# Shaping a minibinder for a DUF1828 protein

The target, a DUF1828 domain-containing protein from Agrilactobacillus fermenti: MKTVTNRRNSLGRLQHEYQKVDPQMFAFDVDTAICTLRSHQTIYLSLSGRRASLTDAGYTLSSFEYSMFDETQKQLLTEVLNQTGVEMDPDYEFHKDTQLDEIDQELENMAIVIRMVKQIQYHNDH

The starting minibinder, 65 residues long: SPFEFSVGADTTPEEIKEQAKEIARQVKENPGKYTPQEIRQAGLIVLVLLVIAVIQLRRRRRRRR

Predicted starting complex, target first:
Amino acid sequence: MKTVTNRRNSLGRLQHEYQKVDPQMFAFDVDTAICTLRSHQTIYLSLSGRRASLTDAGYTLSSFEYSMFDETQKQLLTEVLNQTGVEMDPDYEFHKDTQLDEIDQELENMAIVIRMVKQIQYHNDH
Amino acid sequence: SPFEFSVGADTTPEEIKEQAKEIARQVKENPGKYTPQEIRQAGLIVLVLLVIAVIQLRRRRRRRR
């Protein structure tokens, strides 16, 4: 049985680079570059006791952009969400509540969703 | 979209890969049948299907422990 202390910075064992932006909030950079375009998005992590919450803060997808997705693109997004377990709010915020020991995996899941949304957006812009 | 695909709870990564290959084949073997926009959408669908297959393969590997 592995023990995790509530006061220890459990992020010291994460595989991802982060910036501490608040005592209980951390920001992770996601490379969203497509073709020759350099682009980055941020995932935010909030800690509360033994629980963690991940969010893109709604900076990935707007309601207007989602309204421009065709049926196929909405189906693709739905399936990526189903496969990763990442949740999308009615305001199109991507988020996931998790436990401290699952943060690395859930960060990867969230990054996949963000990158796939950016791919769809890129497709629509070109 | 003229390109159909299906991914559900029982779809295996092998079946997903085969769907992606079939879409790619349709574009390559039917020149002139699809608009440029349709060809680009096929590329998007193939990309996403392959990512989903990878996610499922990683999940299968973890469950075997």
């Amino acid at each position: 049985m592995k023990t995790v202390t509530n006061r220890r910075n459990s992020l010291g064992r994460l595989q991802h680079e982060y910036q501490k932006v608040d005592p209980q909030m951390f920001a992770f950079d996601v490379d969203t570059a497509i073709c020759t375009l350099r682009s980055h998005q941020t995932i935010y992590l909030s800690l509360s006791g033994r629980r963690a919450s991940l969010t893109d803060a709604g900076y990935t997808l707007s309601s207007f952009e989602y309204s421009m997705f065709d049926e196929t693109q909405k189906q693709l997004l739905t399936e990526v969400l189903n496969q990763t377990g990442v949740e999308m709010d009615p305001d199109y915020e991507f988020h996931k509540d998790t436990q401290l020991d699952e943060i690395d995996q859930e960060l990867e899941n969230m990054a996949i969703v963000i990158r796939m949304v950016k791919q769809i957006q890129y497709h629509n812009d070109h | 979209s003229p390109f159909e695909f299906s991914v559900g709870a029982d779809t295996t990564p092998e079946e997903i890969k085969e769907q992606a290959k079939e879409i790619a084949r349709q574009v390559k073997e039917n020149p002139g049948k699809y608009t440029p926009q349709e060809i680009r959408q096929a590329g998007l669908i193939v990309l996403v299907l392959l990512v989903i297959a990878v996610i499922q393969l990683r999940r299968r590997r973890r469950r075997r422990r």

None of these binders has been made or tested, so every structure and outcome is a prediction.

The site is mostly helical, with the target's hydrophobic Leu76, Val80, Ile112, Met116 and Ile120 lying among polar residues such as Gln83 and His123. The binder lays its second helix along this surface, while its N-terminal loop reaches the target between Thr72 and Glu79. Each design applies a few swaps to the parent sequence, meaning the best one so far.

## The second helix and its two ends

What happens when F5L in the binder's loop is paired with L44F in its second helix? Predicted binding is far weaker. In the parent, Phe5 rests on the target's Thr72, Gln75 and Leu76, and Leu44 nestles among target Leu76, Gln119, Ile120 and His123. The variant cannot be placed reliably. A ring at 44 may crowd its neighbours, or the smaller residue at 5 may cover too little.

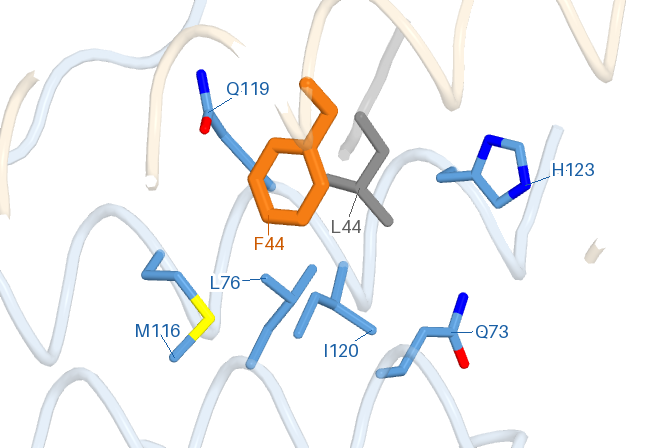
L44F is shown with target Leu76, Gln119, Ile120 and His123, the old side chain in gray, the new in orange and the target's residues in blue. Only one of the repeated predictions is pictured each time, with dashes for its possible hydrogen bonds; the description keeps to bonds found in a majority of the models.

How does the binder fare with K28E in the first helix and R40K in the second? It scores above the start and becomes the parent sequence. Arg40 hydrogen-bonds to the backbone of target His123 and His126, whereas Lys40 keeps only the His126 bond. Position 28 makes no lasting contact either way, so the contacts do not explain the gain.

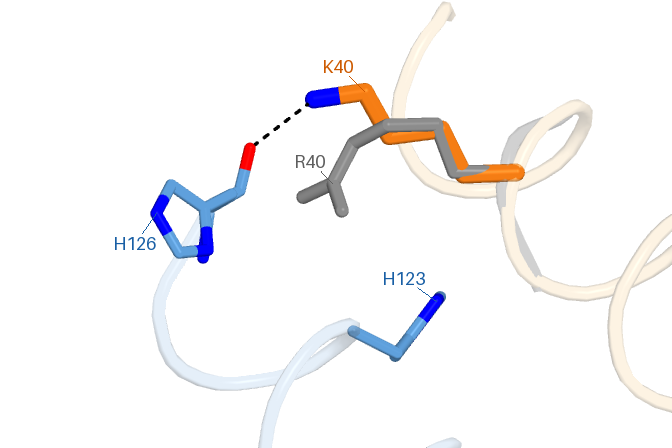
R40K appears beside target His123 and His126.

What if K40R restores the arginine while R62V alters the far end of the helix? The predicted effect is negative. Lys40's bond to target His126 gives way to a glancing touch on both histidines, and valine cannot reproduce Arg62's hydrogen bond to target Gln105. Either lost bond could be responsible.

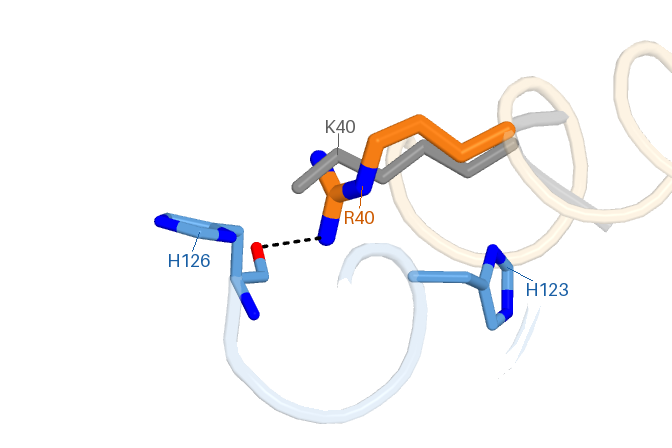
K40R is drawn with target His123 and His126.

What comes of reversing a charge with K40E, alongside L47V? The modelled interface deteriorates. Glu40 bonds to and leans on target His123 in place of the His126 bond, and the shorter Val47 no longer reaches target Gln119. The binder's Leu44 also loses His123, and its Val51 shifts from target Met116 to Ile112, suggesting that the central packing is disturbed.

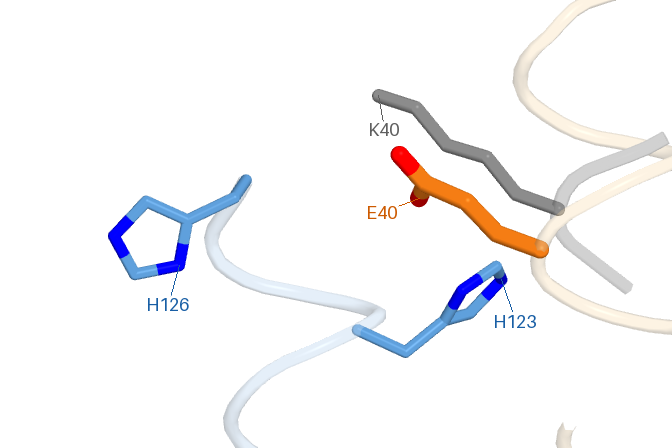
K40E sits next to target His123 and His126.

## The helix face and the neighbouring loop

How do two tyrosines, L44Y and Q56Y, suit the helix? This design scores far below the parent. It replaces both the enclosed Leu44 and Gln56, which hydrogen-bonds to target Gln83, and its position on the target is uncertain. Like phenylalanine, tyrosine may fit poorly at 44.

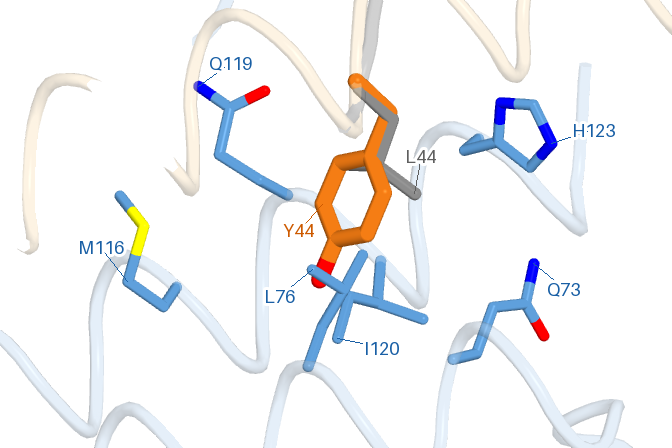
L44Y is laid onto the parent's pose among target Leu76, Gln119, Ile120 and His123.

What follows from three loop swaps, S1F, F5L and V7E, together with R62N? Predicted affinity is much lower. Phe1 loses serine's faint contact with target Thr72, Leu5 only grazes target Gln75, and Asn62 brushes target Gln105 without arginine's hydrogen bond. Glu7 gives up valine's packing on target Glu79, plausibly because like charges repel. A new bond from binder Gln41 to target His123 evidently does not compensate.

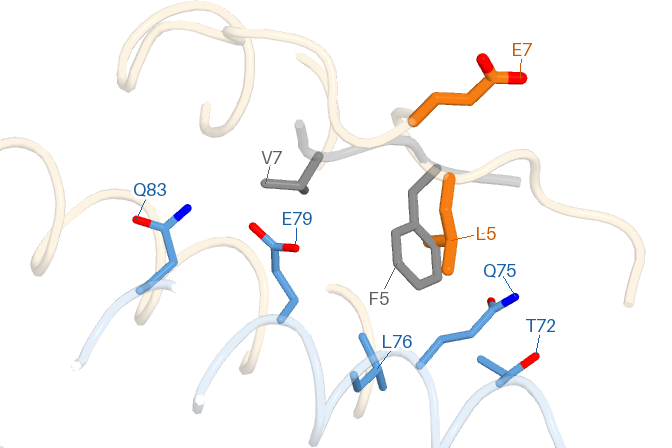
F5L and V7E are shown with target Thr72, Gln75, Leu76 and Glu79.

What does exchanging leucines for methionines, L44M and L47M, do? The modelled interface deteriorates sharply. Both parent leucines touch target Gln119, with Leu44 also reaching Leu76 and Ile120, but the variant has no dependable binding geometry. Methionine is hydrophobic too, though unbranched and more flexible, so shape may matter here as well as oiliness.

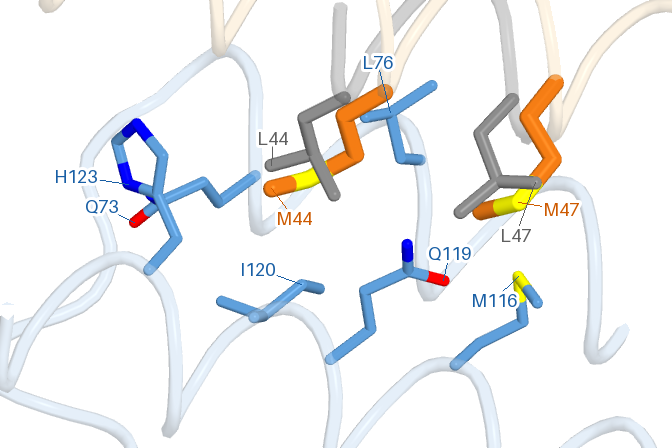
L44M and L47M appear with target Leu76, Met116, Gln119 and Ile120.

Where does the combination of F5Y, K40S, L44F and R59T land? Far below the parent. The swaps alter the packing residues Phe5 and Leu44, along with Lys40 and Arg59, which bond to target His126 and Gln83 respectively. With so many changes and no trustworthy placement, the cause cannot be narrowed down.

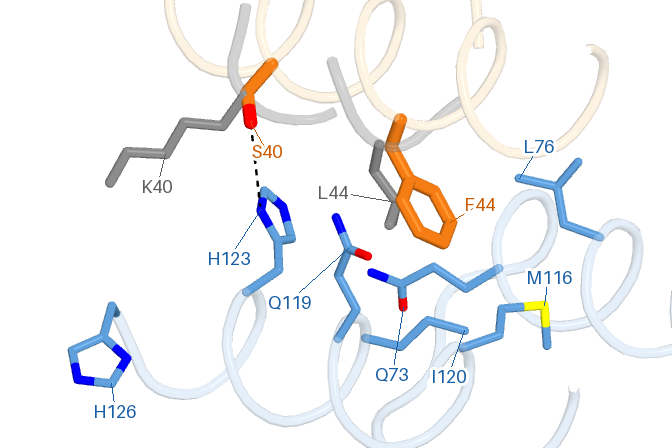
L44F and K40S are drawn with target Leu76, Ile120, His123 and His126.

And L44K with V48I, one helical turn apart? Predicted binding is much weaker, and the model settles on no clear arrangement. In the parent, Leu44 and Val48 share target Leu76. Lysine would bring a charge into that hydrophobic patch, which is usually costly, and isoleucine would add bulk beside it.

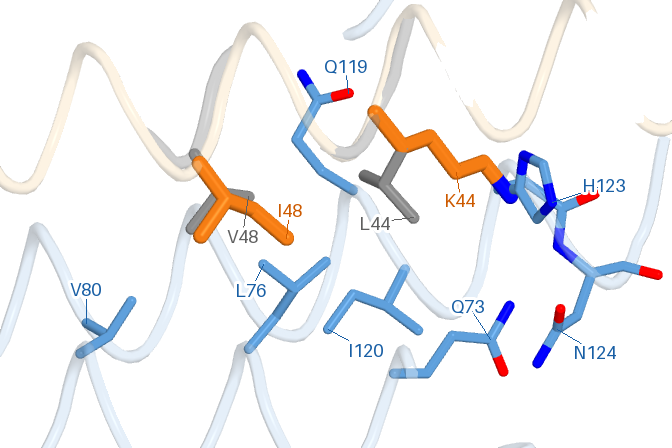
L44K and V48I are overlaid on the parent's pose near target Leu76, Val80 and Ile120.

How does the loop respond to S1N and V7I? Predicted affinity is higher, and both swaps join the parent sequence. Asn1 skims target Thr72 as serine does, while Ile7 keeps valine's contact with target Glu79, perhaps covering more of its carbon chain. Elsewhere, binder Arg62 gains packing on target Gln105 and binder Gln41 loses it on Thr72. Neither swap can be credited alone.

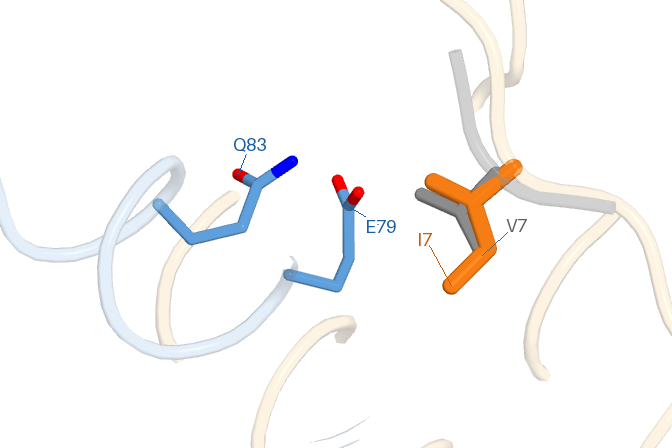
V7I lies beside target Glu79 and Gln83.

What do F5L and L44W do to this new parent? The predicted effect is strongly negative. Phe5 and Leu44 both press on target Leu76, and what their replacements touch cannot be read with confidence. As in the first design, the loop residue shrinks while the helix residue grows, possibly spoiling the fit from both sides.

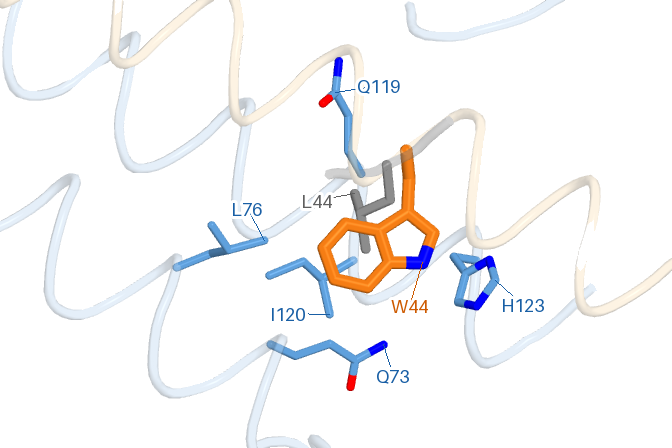
L44W is shown among target Leu76, Gln119, Ile120 and His123.

## Around the target's Val80 and Gln83

What about V51Y and I52E, midway along the helix? The design scores far below its parent and lacks a credible bound position. Val51 normally meets target Met116, and Ile52 lies against target Glu79, Val80 and Gln83. Glutamate would face a hydrophobic residue and a like charge, while tyrosine may need more room than is available.

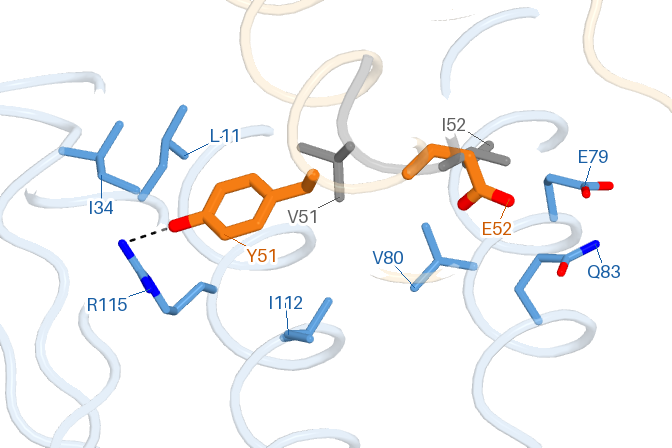
V51Y and I52E appear with target Glu79, Val80, Gln83, Ile112 and Arg115.

How do I7Y, L44V, I45T and I52P work together? Predicted binding is far weaker, with no reliable placement. All four original residues pack against the target, including Ile45 on its Thr72. Valine and threonine offer less hydrophobic surface, and proline tends to break a helix, so several causes are plausible.

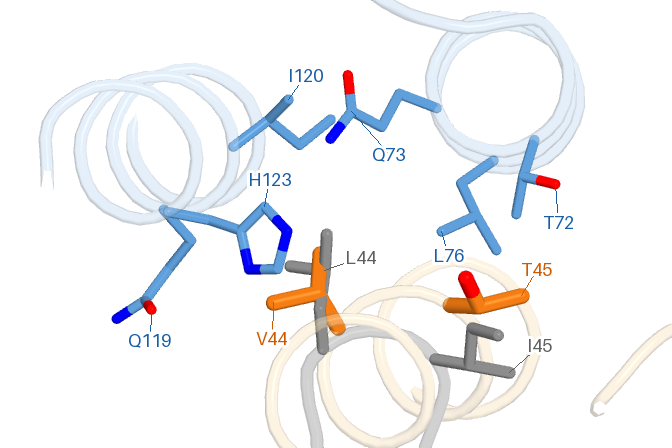
L44V and I45T are laid onto the parent's pose beside target Thr72, Leu76 and Ile120.

What is the effect of I52Y with R59L? Predicted affinity is much lower, and the binder's orientation becomes uncertain. Leucine cannot make Arg59's hydrogen bonds to the backbone and side chain of target Gln83. Tyrosine, meanwhile, may not sit against target Val80 as the compact Ile52 does.

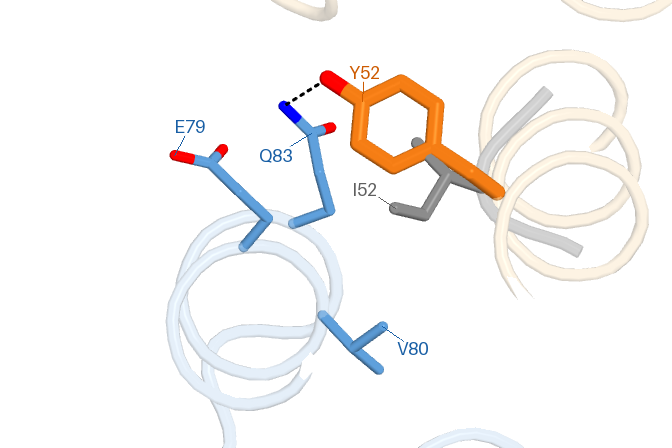
I52Y is drawn with target Glu79, Val80 and Gln83.

How does the helix take K40Y and I55E? The predicted effect is negative. Tyr40 rests on target His123 and His126 but lacks lysine's backbone bond. Glu55 keeps isoleucine's contact with target Ile112, loses Gln83 and forms a salt bridge with target Arg115. The loop gains contacts too, yet binder Ile52 leaves target Glu79, and binder Gln56 and Arg59 each lose part of their hold on Gln83. The losses seem to outweigh the gains.

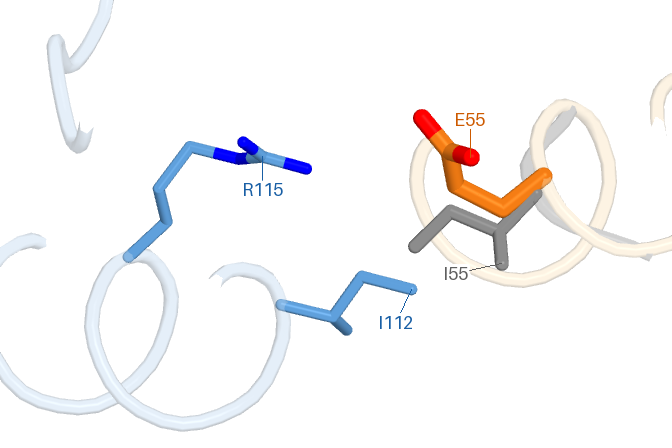
I55E is shown with target Ile112 and Arg115, with the old binder laid onto the new pose.

## The margins and the helix's C-terminal half

What changes with G8D in the loop and Q26E in the first helix? Predicted binding is about the same, so the parent sequence stays. Neither position engages the target steadily before or after, which fits the result, although binder Phe5 slips off target Thr72.

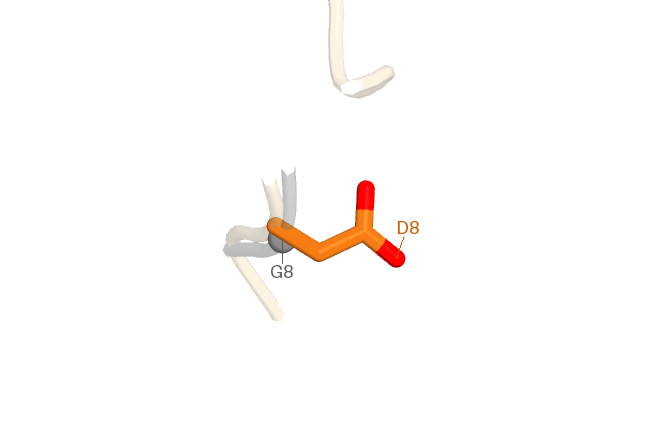
G8D is shown with no target residue near enough to draw.

What results from A9P, V54A, Q56V and R61L? The modelled interface improves, and all four swaps are carried forward. Only position 56 is in steady contact, where valine keeps the packing on target Gln83 but gives up glutamine's hydrogen bond. Binder Asn1 now settles on target Thr72, and binder Arg58 bonds to target Asn109. Proline may stiffen the loop and alanine may favor the helix, but no swap is isolated.

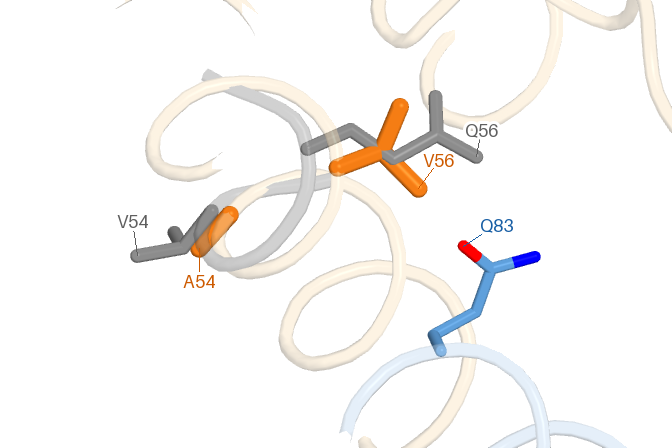
Q56V and V54A appear with target Gln83.

How do I52R and R59K compare with that parent? They score far below it and leave the binding geometry unresolved. Arginine puts a long, charged chain where Ile52 packs against target Glu79 and Val80, and any attraction to Glu79 apparently falls short. Lysine may also fail to reproduce Arg59's bonds to target Gln83.

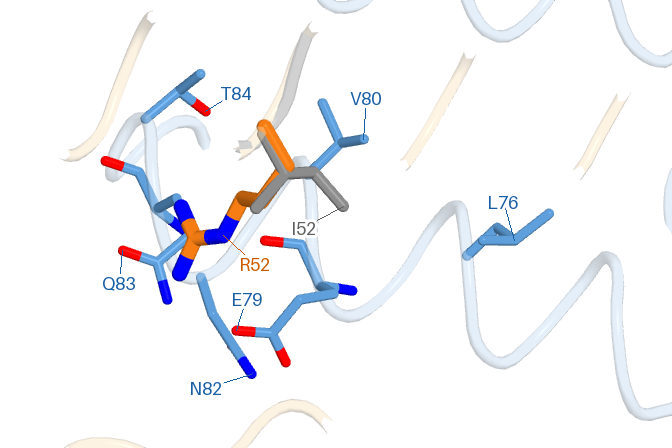
I52R is overlaid on the parent's pose near target Glu79, Val80 and Gln83.

## The interface as a whole

The best design carries S1N, V7I, A9P, K28E, R40K, V54A, Q56V and R61L, and its predicted binding is far stronger than that of the start, with a confidently modelled interface.

Its sequence: NPFEFSIGPDTTPEEIKEQAKEIARQVEENPGKYTPQEIKQAGLIVLVLLVIAAIVLRRRLRRRR

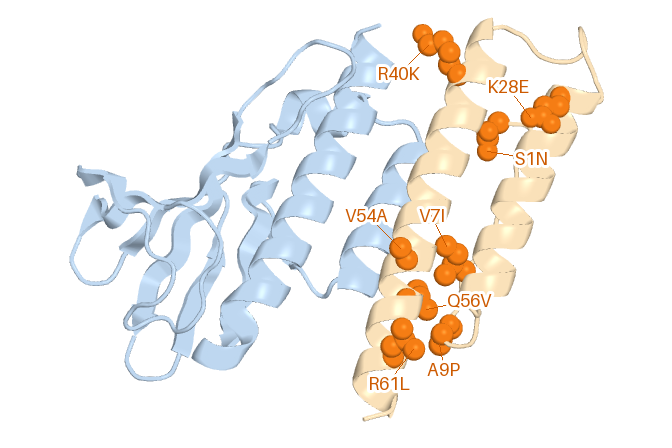
The final complex shows the target in pale blue and the binder in pale orange, with side chains that differ from the start as orange spheres.

The predictions favor a helix with a face of branched, aliphatic side chains. The binder's Leu44 and Val48 cover target Leu76, its Leu47 meets Gln119, its Val51 meets Met116, and its Ile52 and Ile55 cover Val80 and Ile112. Beside the helix, they favor hydrophobic loop residues, with Phe5 on target Gln75 and Leu76 and Ile7 on target Glu79.

Toward the helix ends, they favor long, positively charged hydrogen-bond donors: Lys40 for the backbone of target His126, Arg58 for target Glu108 and Asn109, Arg59 for target Gln83 and Arg62 for target Gln105. Position 56 can do without its hydrogen bond.

They argue against rings, charges or proline in the middle of the helix face, and against shrinking Phe5. Every design that replaces Leu44 or Ile52 scores far below its parent. Those swaps always come with others, so the case rests on repetition, but these are the two residues the predictions most consistently favor keeping.